# Side-chain swaps in a nanobody against a Post-SET domain-containing protein

The target is a Post-SET domain-containing protein from Actinomycetota.

Target sequence: MNAELVRIATTEAIFRNVNERIAESAQRFDADEAEFVCECGDRSCTHRLETPLDDYERVRAKPTRFLLAPGHEDGAIEKVVEQRGRFQVVEKFERTVVATVRSLNPRKPKPA

Starting nanobody, numbered sequentially rather than by an antibody scheme: EVQLVESGGGLVQAGGSLRLSCVASGITLENNFLAWYRQPPGNERDWVATIYLTIKEYADSVKGRFTVSRDNAKNTLYLQMNSLEPEDTATYYCWDALNNIWGQGTLVTVSS

Here is the predicted structure of the unmutated complex.
């Protein structure tokens, strides 16, 4: 198991947890969209992504999909599956990263 | 509403220690993703350390010398800086990712 890949995936999962809290707050105020954090593996990233809540929820429905700023993807671990101008959706494919983000998923995963 | 106020900066000689404080107000217990950044004179802001729940991460340049911690009762983030070097000279900022709020910063000057 590659320790650097686990560290990268853990960073992304932490940002996902931050976005879960942002979504909860936006829902309490009946907002249609929110400023989410970029869920890339770079701890230094402070990009905010204006994203409709419906789009965010679609990303969260799959434990291997993440919300990123355009150009922040790492082609060695993920591929872009949607591009929406101000944000993009990636899907993890690297084996260690997939396992790590699944294990850290704040929502109960659905059976495959 | 949400406010972050850093303190504890000052002039210190190389090899010395300082403890920075970042007092947060308006943040609930759900809003506990906090980080330290620093901006050296004439340079861009660099990531230093992050604390989220019990997870702590450090930039390689400070690993083993700096320790981030949080006192939830006082809603305060700390950065203990040991074995300071002239390269640590910077304005240090705390950041709350959930609310995208930065403090005003506290200046640390390390003299040889």
């Amino acid at each position: 198991m590659n320790a650097e890949l686990v560290r990268i995936a853990t960073t992304e999962a932490i940002f996902r947890n931050v976005n879960e809290r942002i979504a909860e707050s936006a829902q309490r105020f009946d907002a249609d969209e929110a400023e989410f954090v970029c869920e890339c593996g770079d701890r230094s990233c402070t990009h905010r992504l204006e994203t409709p809540l419906d789009d965010y929820e679609r990303v969260r429905a799959k434990p291997t999909r993440f919300l990123l700023a355009p150009g922040h993807e790492d082609g060695a671990i993920e591929k872009v599956v949607e591009q929406r101008g101000r944000f993009q959706v990636v899907e993890k494919f690297e084996r260690t990263v997939v396992a790590t983000v699944r294990s850290l998923n704040p929502r109960k995963p659905k059976p495959a | 509403e949400v406010q972050l106020v850093e303190s504890g900066g000052g002039l210190v000689q190389a090899g010395g220690s300082l403890r920075l404080s970042c007092v947060a107000s308006g943040i609930t217990l759900e809003n506990n993703f906090l980080a330290w950044y620093r901006q050296p004179p004439g340079n861009e802001r660099d990531w230093v350390a992050t604390i989220y729940l019990t997870i702590k991460e450090y930039a390689d340049s400070v690993k083993g010398r700096f320790t981030v911690s949080r006192d939830n009762a006082k809603n305060t983030l700390y950065l203990q800086m040991n074995s300071l070097e002239p390269e640590d000279t910077a304005t240090y900022y705390c950041w709350d990712a959930l609310n995208n709020i930065w403090g005003q910063g506290t200046l640390v000057t390390v003299s040889s």

All structures and effects described here are computed predictions that have not been verified by measurement.

## Asn32→Arg/Ile55→Phe

Which way does predicted affinity move with Asn32→Arg/Ile55→Phe?

Prediction: Downward.

In the starting binder, Asn32 in CDR1 grazes target Arg21, and Ile55 in CDR2 rests against target Ile14. With both swaps, the model cannot place the binder reliably. Charge repulsion at 32 or crowding at 55 could be responsible, but the two cannot be separated.

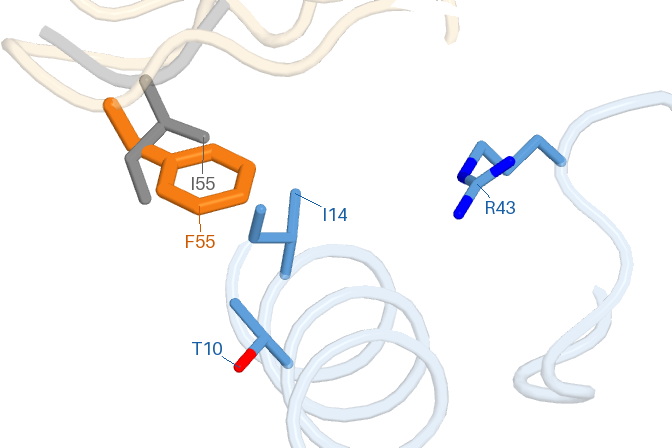
Ile55→Phe near target Thr10, Ile14 and Arg43, with the old side chain in gray, the new one in orange and target residues in blue. These views use one predicted model apiece and draw its polar contacts as dashes; only those that persist from model to model count as bonds in the text.

## Phe33→Pro

Would you expect Phe33→Pro to destabilise the complex?

Prediction: Yes, it is likely destabilised.

Phe33 in CDR1 covers a hydrophobic patch on a target helix, made of Ile14, Phe15 and Val18. Proline offers much less surface and constrains the backbone, which may be why no dependable binding pose emerges.

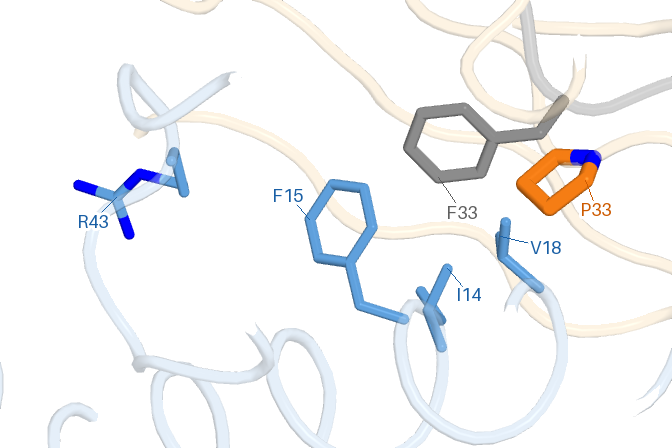
Phe33→Pro beside target Ile14, Phe15 and Val18.

## Tyr52→Trp

Does binding get worse or better with Tyr52→Trp?

Prediction: Worse, most likely.

Tyr52 in CDR2 lies against target Ile14 and Asn17. Tryptophan is still aromatic, yet the binder's placement becomes uncertain. Its wider ring system, which lacks a hydroxyl, may fit this spot poorly.

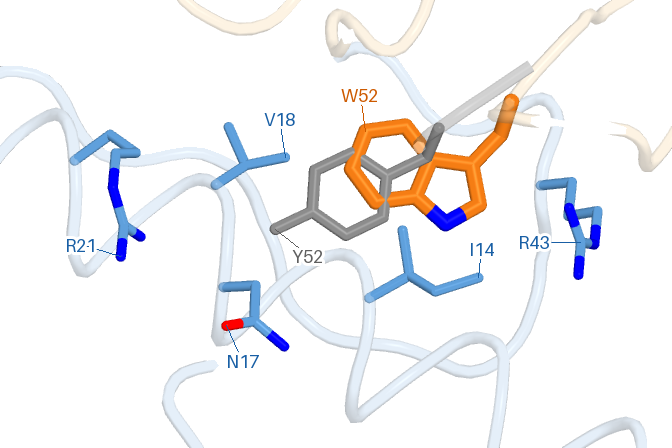
Tyr52→Trp beside target Ile14 and Asn17.

## Leu98→Lys

Is the interaction likely to be reinforced by Leu98→Lys?

Prediction: No, likely undermined.

Leu98 in CDR3 nestles against target Val18, Arg21 and Ile22. Lysine would bring a positive charge to a largely greasy site beside an arginine, a plausible reason why this variant has no convincing pose.

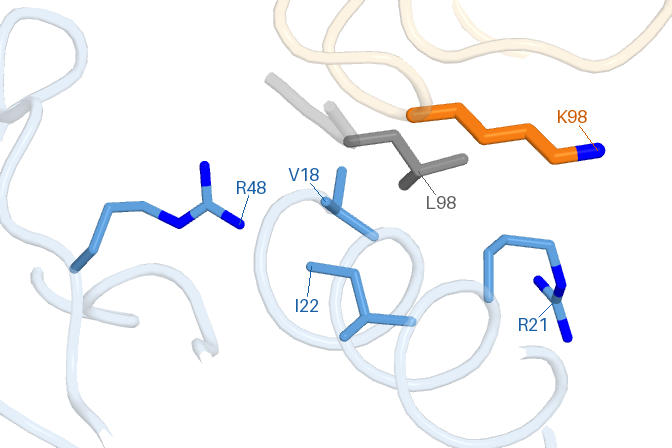
Leu98→Lys beside target Val18, Arg21 and Ile22.

## Tyr52→Ile

What is the expected consequence of Tyr52→Ile?

Prediction: Reduced binding.

The model again fails to settle on a complex. Isoleucine is hydrophobic, but probably too short to replace the binder's tyrosine across target Ile14 and Asn17. The starting sequence remains the best design so far.

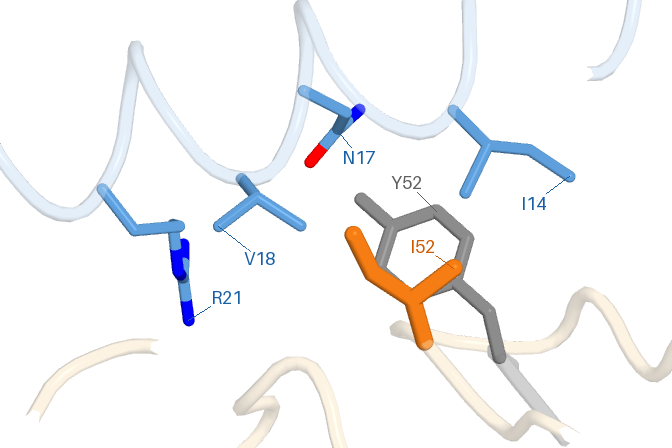
Tyr52→Ile beside target Ile14 and Asn17.

## Phe33→Tyr

Where does Phe33→Tyr send the predicted affinity?

Prediction: Sharply upward.

Tyrosine touches the same target residues as phenylalanine: Ile14, Phe15 and Val18. It keeps the ring and adds a hydroxyl, though the unchanged contacts do not explain so large a gain. This variant becomes the best design so far.

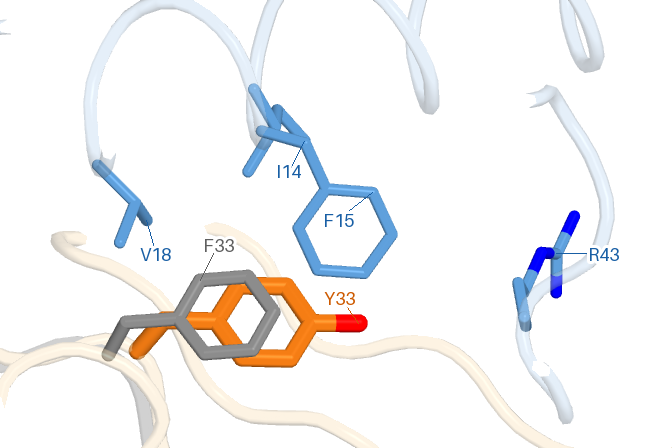
Phe33→Tyr with target Ile14, Phe15, Val18 and Arg43.

## Tyr33→Ile

Would you expect Tyr33→Ile to make the complex less stable?

Prediction: Yes, likely much less stable.

Without the ring over target Ile14, Phe15 and Val18, the binder has no reliable pose. Together with the proline result, this suggests that the patch needs a broad aromatic face rather than just any hydrophobic group. Tyr33 stays.

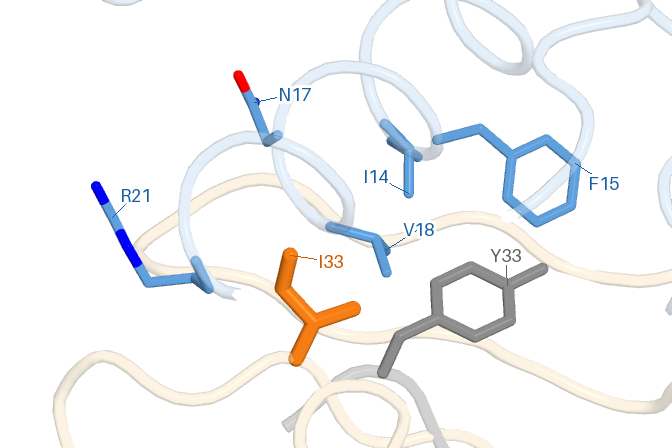
Tyr33→Ile beside target Ile14, Phe15 and Val18.

## Asn31→Phe

Is binding better or worse with Asn31→Phe?

Prediction: Most likely neither.

Asn31 in CDR1 hydrogen-bonds to target Arg21 through its backbone, and phenylalanine does the same. A main-chain bond can survive a very different side chain, which probably explains the indifference. The swap is not kept.

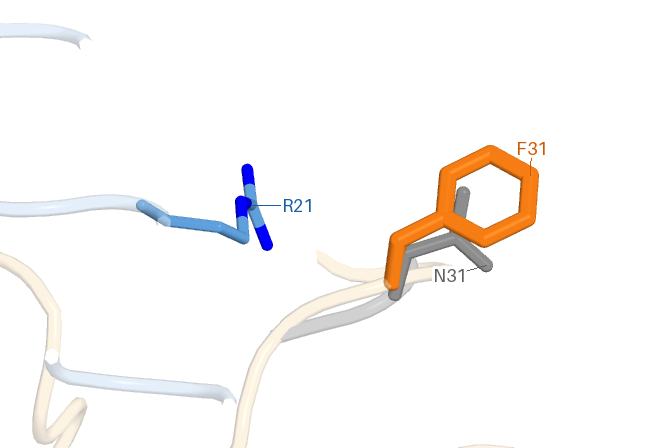
Asn31→Phe near target Arg21.

## Ala97→Met

Is Ala97→Met likely to strengthen the interaction?

Prediction: No, likely to weaken it greatly.

Ala97 in CDR3 makes a backbone hydrogen bond to target Arg48. Methionine keeps that bond and reaches target Phe15, but the binder shifts: its Tyr33 loses contact with target Phe15, and its Tyr52 with target Ile14. The new contact seems to cost more valuable ones, and the swap is dropped.

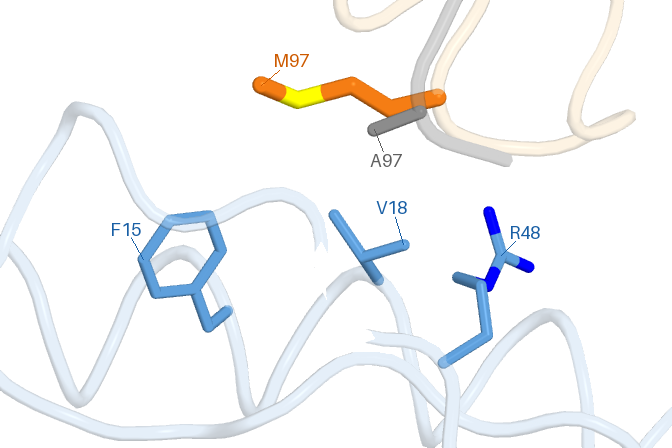
Ala97→Met with target Phe15, Val18 and Arg48.

## Trp95→Leu

What should Trp95→Leu do to binding?

Prediction: Greatly reduced binding.

Trp95 in CDR3 leans on Thr46 in a target loop. With leucine, the model finds no trustworthy arrangement. The smaller side chain may leave a gap against the target or give CDR3 less support, so tryptophan stays.

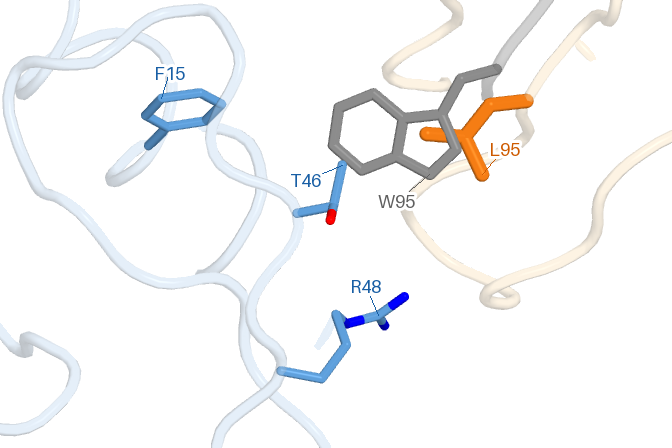
Trp95→Leu with target Phe15, Thr46 and Arg48.

## Asn99→Phe

In which direction does modelled affinity move with Asn99→Phe?

Prediction: Upward.

Neither side chain at this CDR3 position makes lasting contact with the target, so contacts cannot explain the gain. An indirect effect on the loop's shape is possible. Phe99 joins Tyr33 in the best design so far.

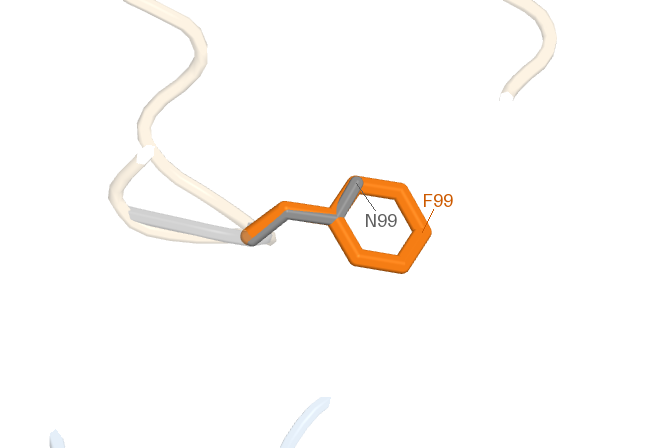
Asn99→Phe, with no target residue close enough to be drawn.

## Ala97→Lys

Would you expect Ala97→Lys to destabilise the complex?

Prediction: No, it is likely stabilised.

Lysine keeps alanine's backbone bond to target Arg48, lies against target Phe15 and Val37, and hydrogen-bonds to the backbone of target Cys45. Elsewhere, binder Glu57 gains a salt bridge with target Arg7, while framework Tyr37 and Trp102 lose touch with target Thr46.

Methionine is also long, so reach alone seems insufficient. Lysine may succeed because its polar tip finds a partner, although the neighbouring Phe99 was absent from the methionine variant. Lys97 is carried forward.

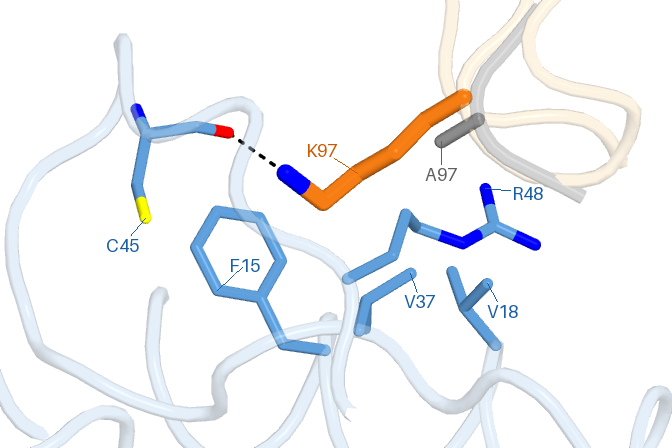
Ala97→Lys with target Phe15, Val37, Cys45 and Arg48.

## Tyr52→Phe

Does Tyr52→Phe make binding worse or better?

Prediction: Much worse, most likely.

In the best design so far, Tyr52 rests on target Ile14 and hydrogen-bonds to target Asn17. Phenylalanine removes only the hydroxyl, yet the pose becomes unreliable. That points to the hydrogen bond as an important anchor, and Tyr52 is retained.

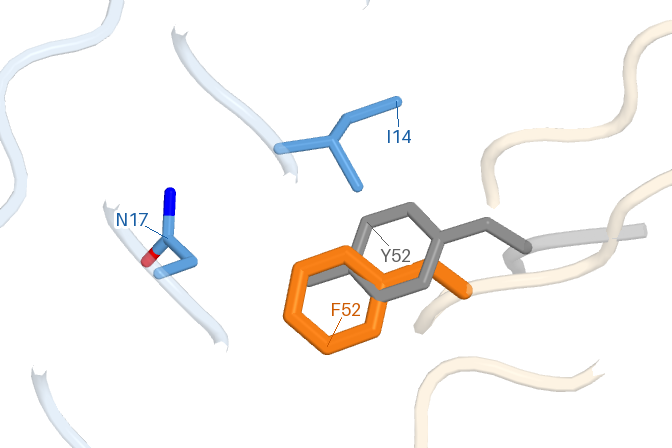
Tyr52→Phe beside target Ile14 and Asn17.

## Tyr33→Phe/Thr50→Tyr

Is the interaction likely to be reinforced by Tyr33→Phe/Thr50→Tyr?

Prediction: Yes, likely reinforced.

By now, binder Tyr33 covers target Ile14 and Phe15 and hydrogen-bonds to the backbone of target Arg43. Phenylalanine keeps the packing but gives up that bond. In CDR2, Thr50 only brushes target Arg43, whereas tyrosine presses against both Arg43 and Ile14. Binder Tyr37 also regains target Thr46, while binder Glu57 loses its salt bridge with target Arg7.

The new ring may fill space between the target's helix and loop, but neither swap is tested alone in this design, so the credit belongs to the pair. Both are kept.

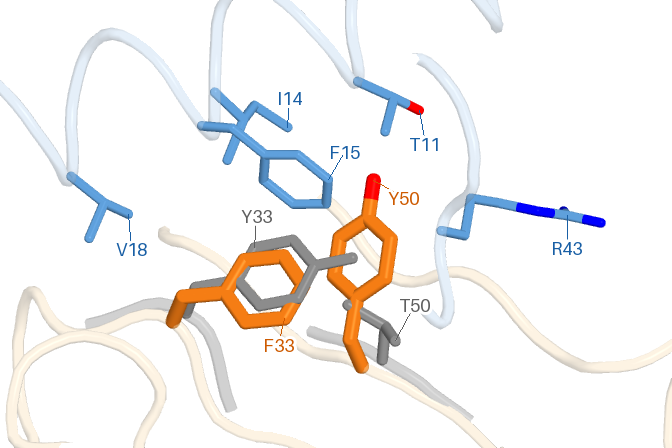
Tyr33→Phe/Thr50→Tyr with target Ile14, Phe15 and Arg43.

## Phe33→Gln/Tyr58→Gln

What is the expected effect of Phe33→Gln/Tyr58→Gln?

Prediction: Greatly reduced binding.

Binder Phe33 sits on target Ile14 and Phe15, while Tyr58 in CDR2 scarcely reaches target Arg43. With glutamine at both positions, no clear pose remains. Losing the ring at 33 would fit the earlier results, but the swap at 58 may contribute too. Neither is kept.

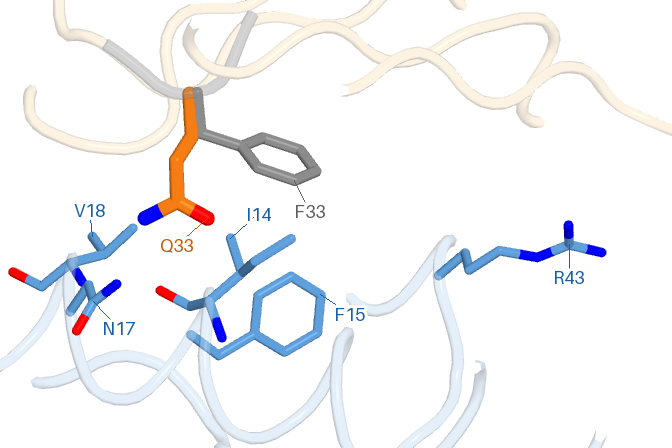
Phe33→Gln near target Ile14, Phe15 and Val18, with the variant laid onto the earlier design's pose.

## Tyr52→Asn

Which way does predicted affinity go with Tyr52→Asn?

Prediction: Steeply downward.

The binder can no longer be placed with confidence. Asparagine can form hydrogen bonds, but it probably lacks the reach and the surface to engage target Asn17 and Ile14 as tyrosine does. The swap is discarded.

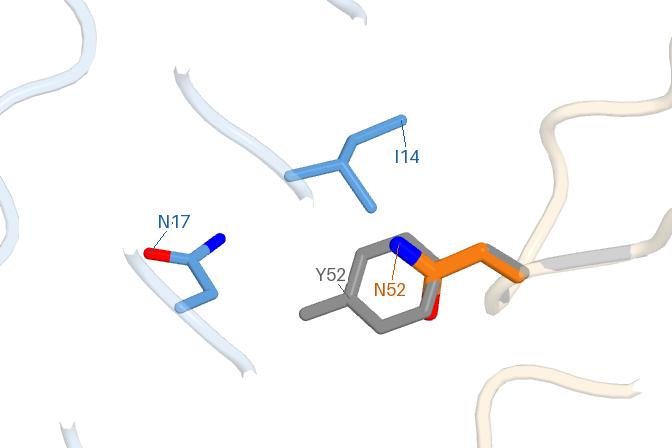
Tyr52→Asn near target Ile14 and Asn17, with the variant laid onto the earlier design's pose.

## The resulting design

The best design overall comes from the Tyr33→Phe/Thr50→Tyr variant. It differs from the start by Thr50→Tyr/Ala97→Lys/Asn99→Phe, with position 33 back at phenylalanine. It is predicted to bind far better than the start, and its interface is modelled with confidence.

Final sequence: EVQLVESGGGLVQAGGSLRLSCVASGITLENNFLAWYRQPPGNERDWVAYIYLTIKEYADSVKGRFTVSRDNAKNTLYLQMNSLEPEDTATYYCWDKLFNIWGQGTLVTVSS

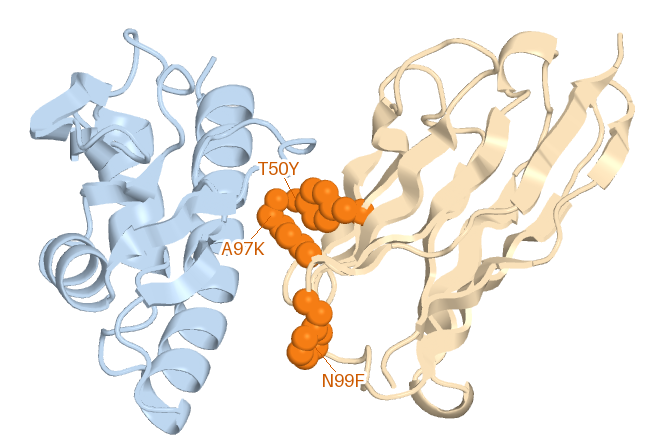
The whole final complex, with the target in pale blue, the binder in pale orange and side chains that differ from the start as orange spheres.

## What this target wants from a binder

The predictions favor aromatic rings around target Ile14 and Phe15. Binder position 33 takes phenylalanine or tyrosine, and the best design pairs Phe33 with Tyr50, which spans target Ile14 and Arg43. Position 52 favors tyrosine over every alternative tried, apparently needing both the ring for target Ile14 and the hydroxyl for target Asn17.

In CDR3, they favor tryptophan at 95 against target Thr46, lysine at 97 reaching the backbone of target Cys45, and hydrophobic leucine at 98 against target Val18 and Ile22. Phenylalanine at 99 helps for reasons the contacts leave open. Binder Tyr37, Trp47 and Glu57 also engage the target loop from Arg43 to Thr46, with Glu57 forming a salt bridge to Arg43, though none is tested by a swap.

The predictions argue against a non-aromatic residue at 33, replacing Tyr52, shrinking Trp95, a positive charge at 98, and methionine at 97, whose extra contact comes with a shift that breaks others.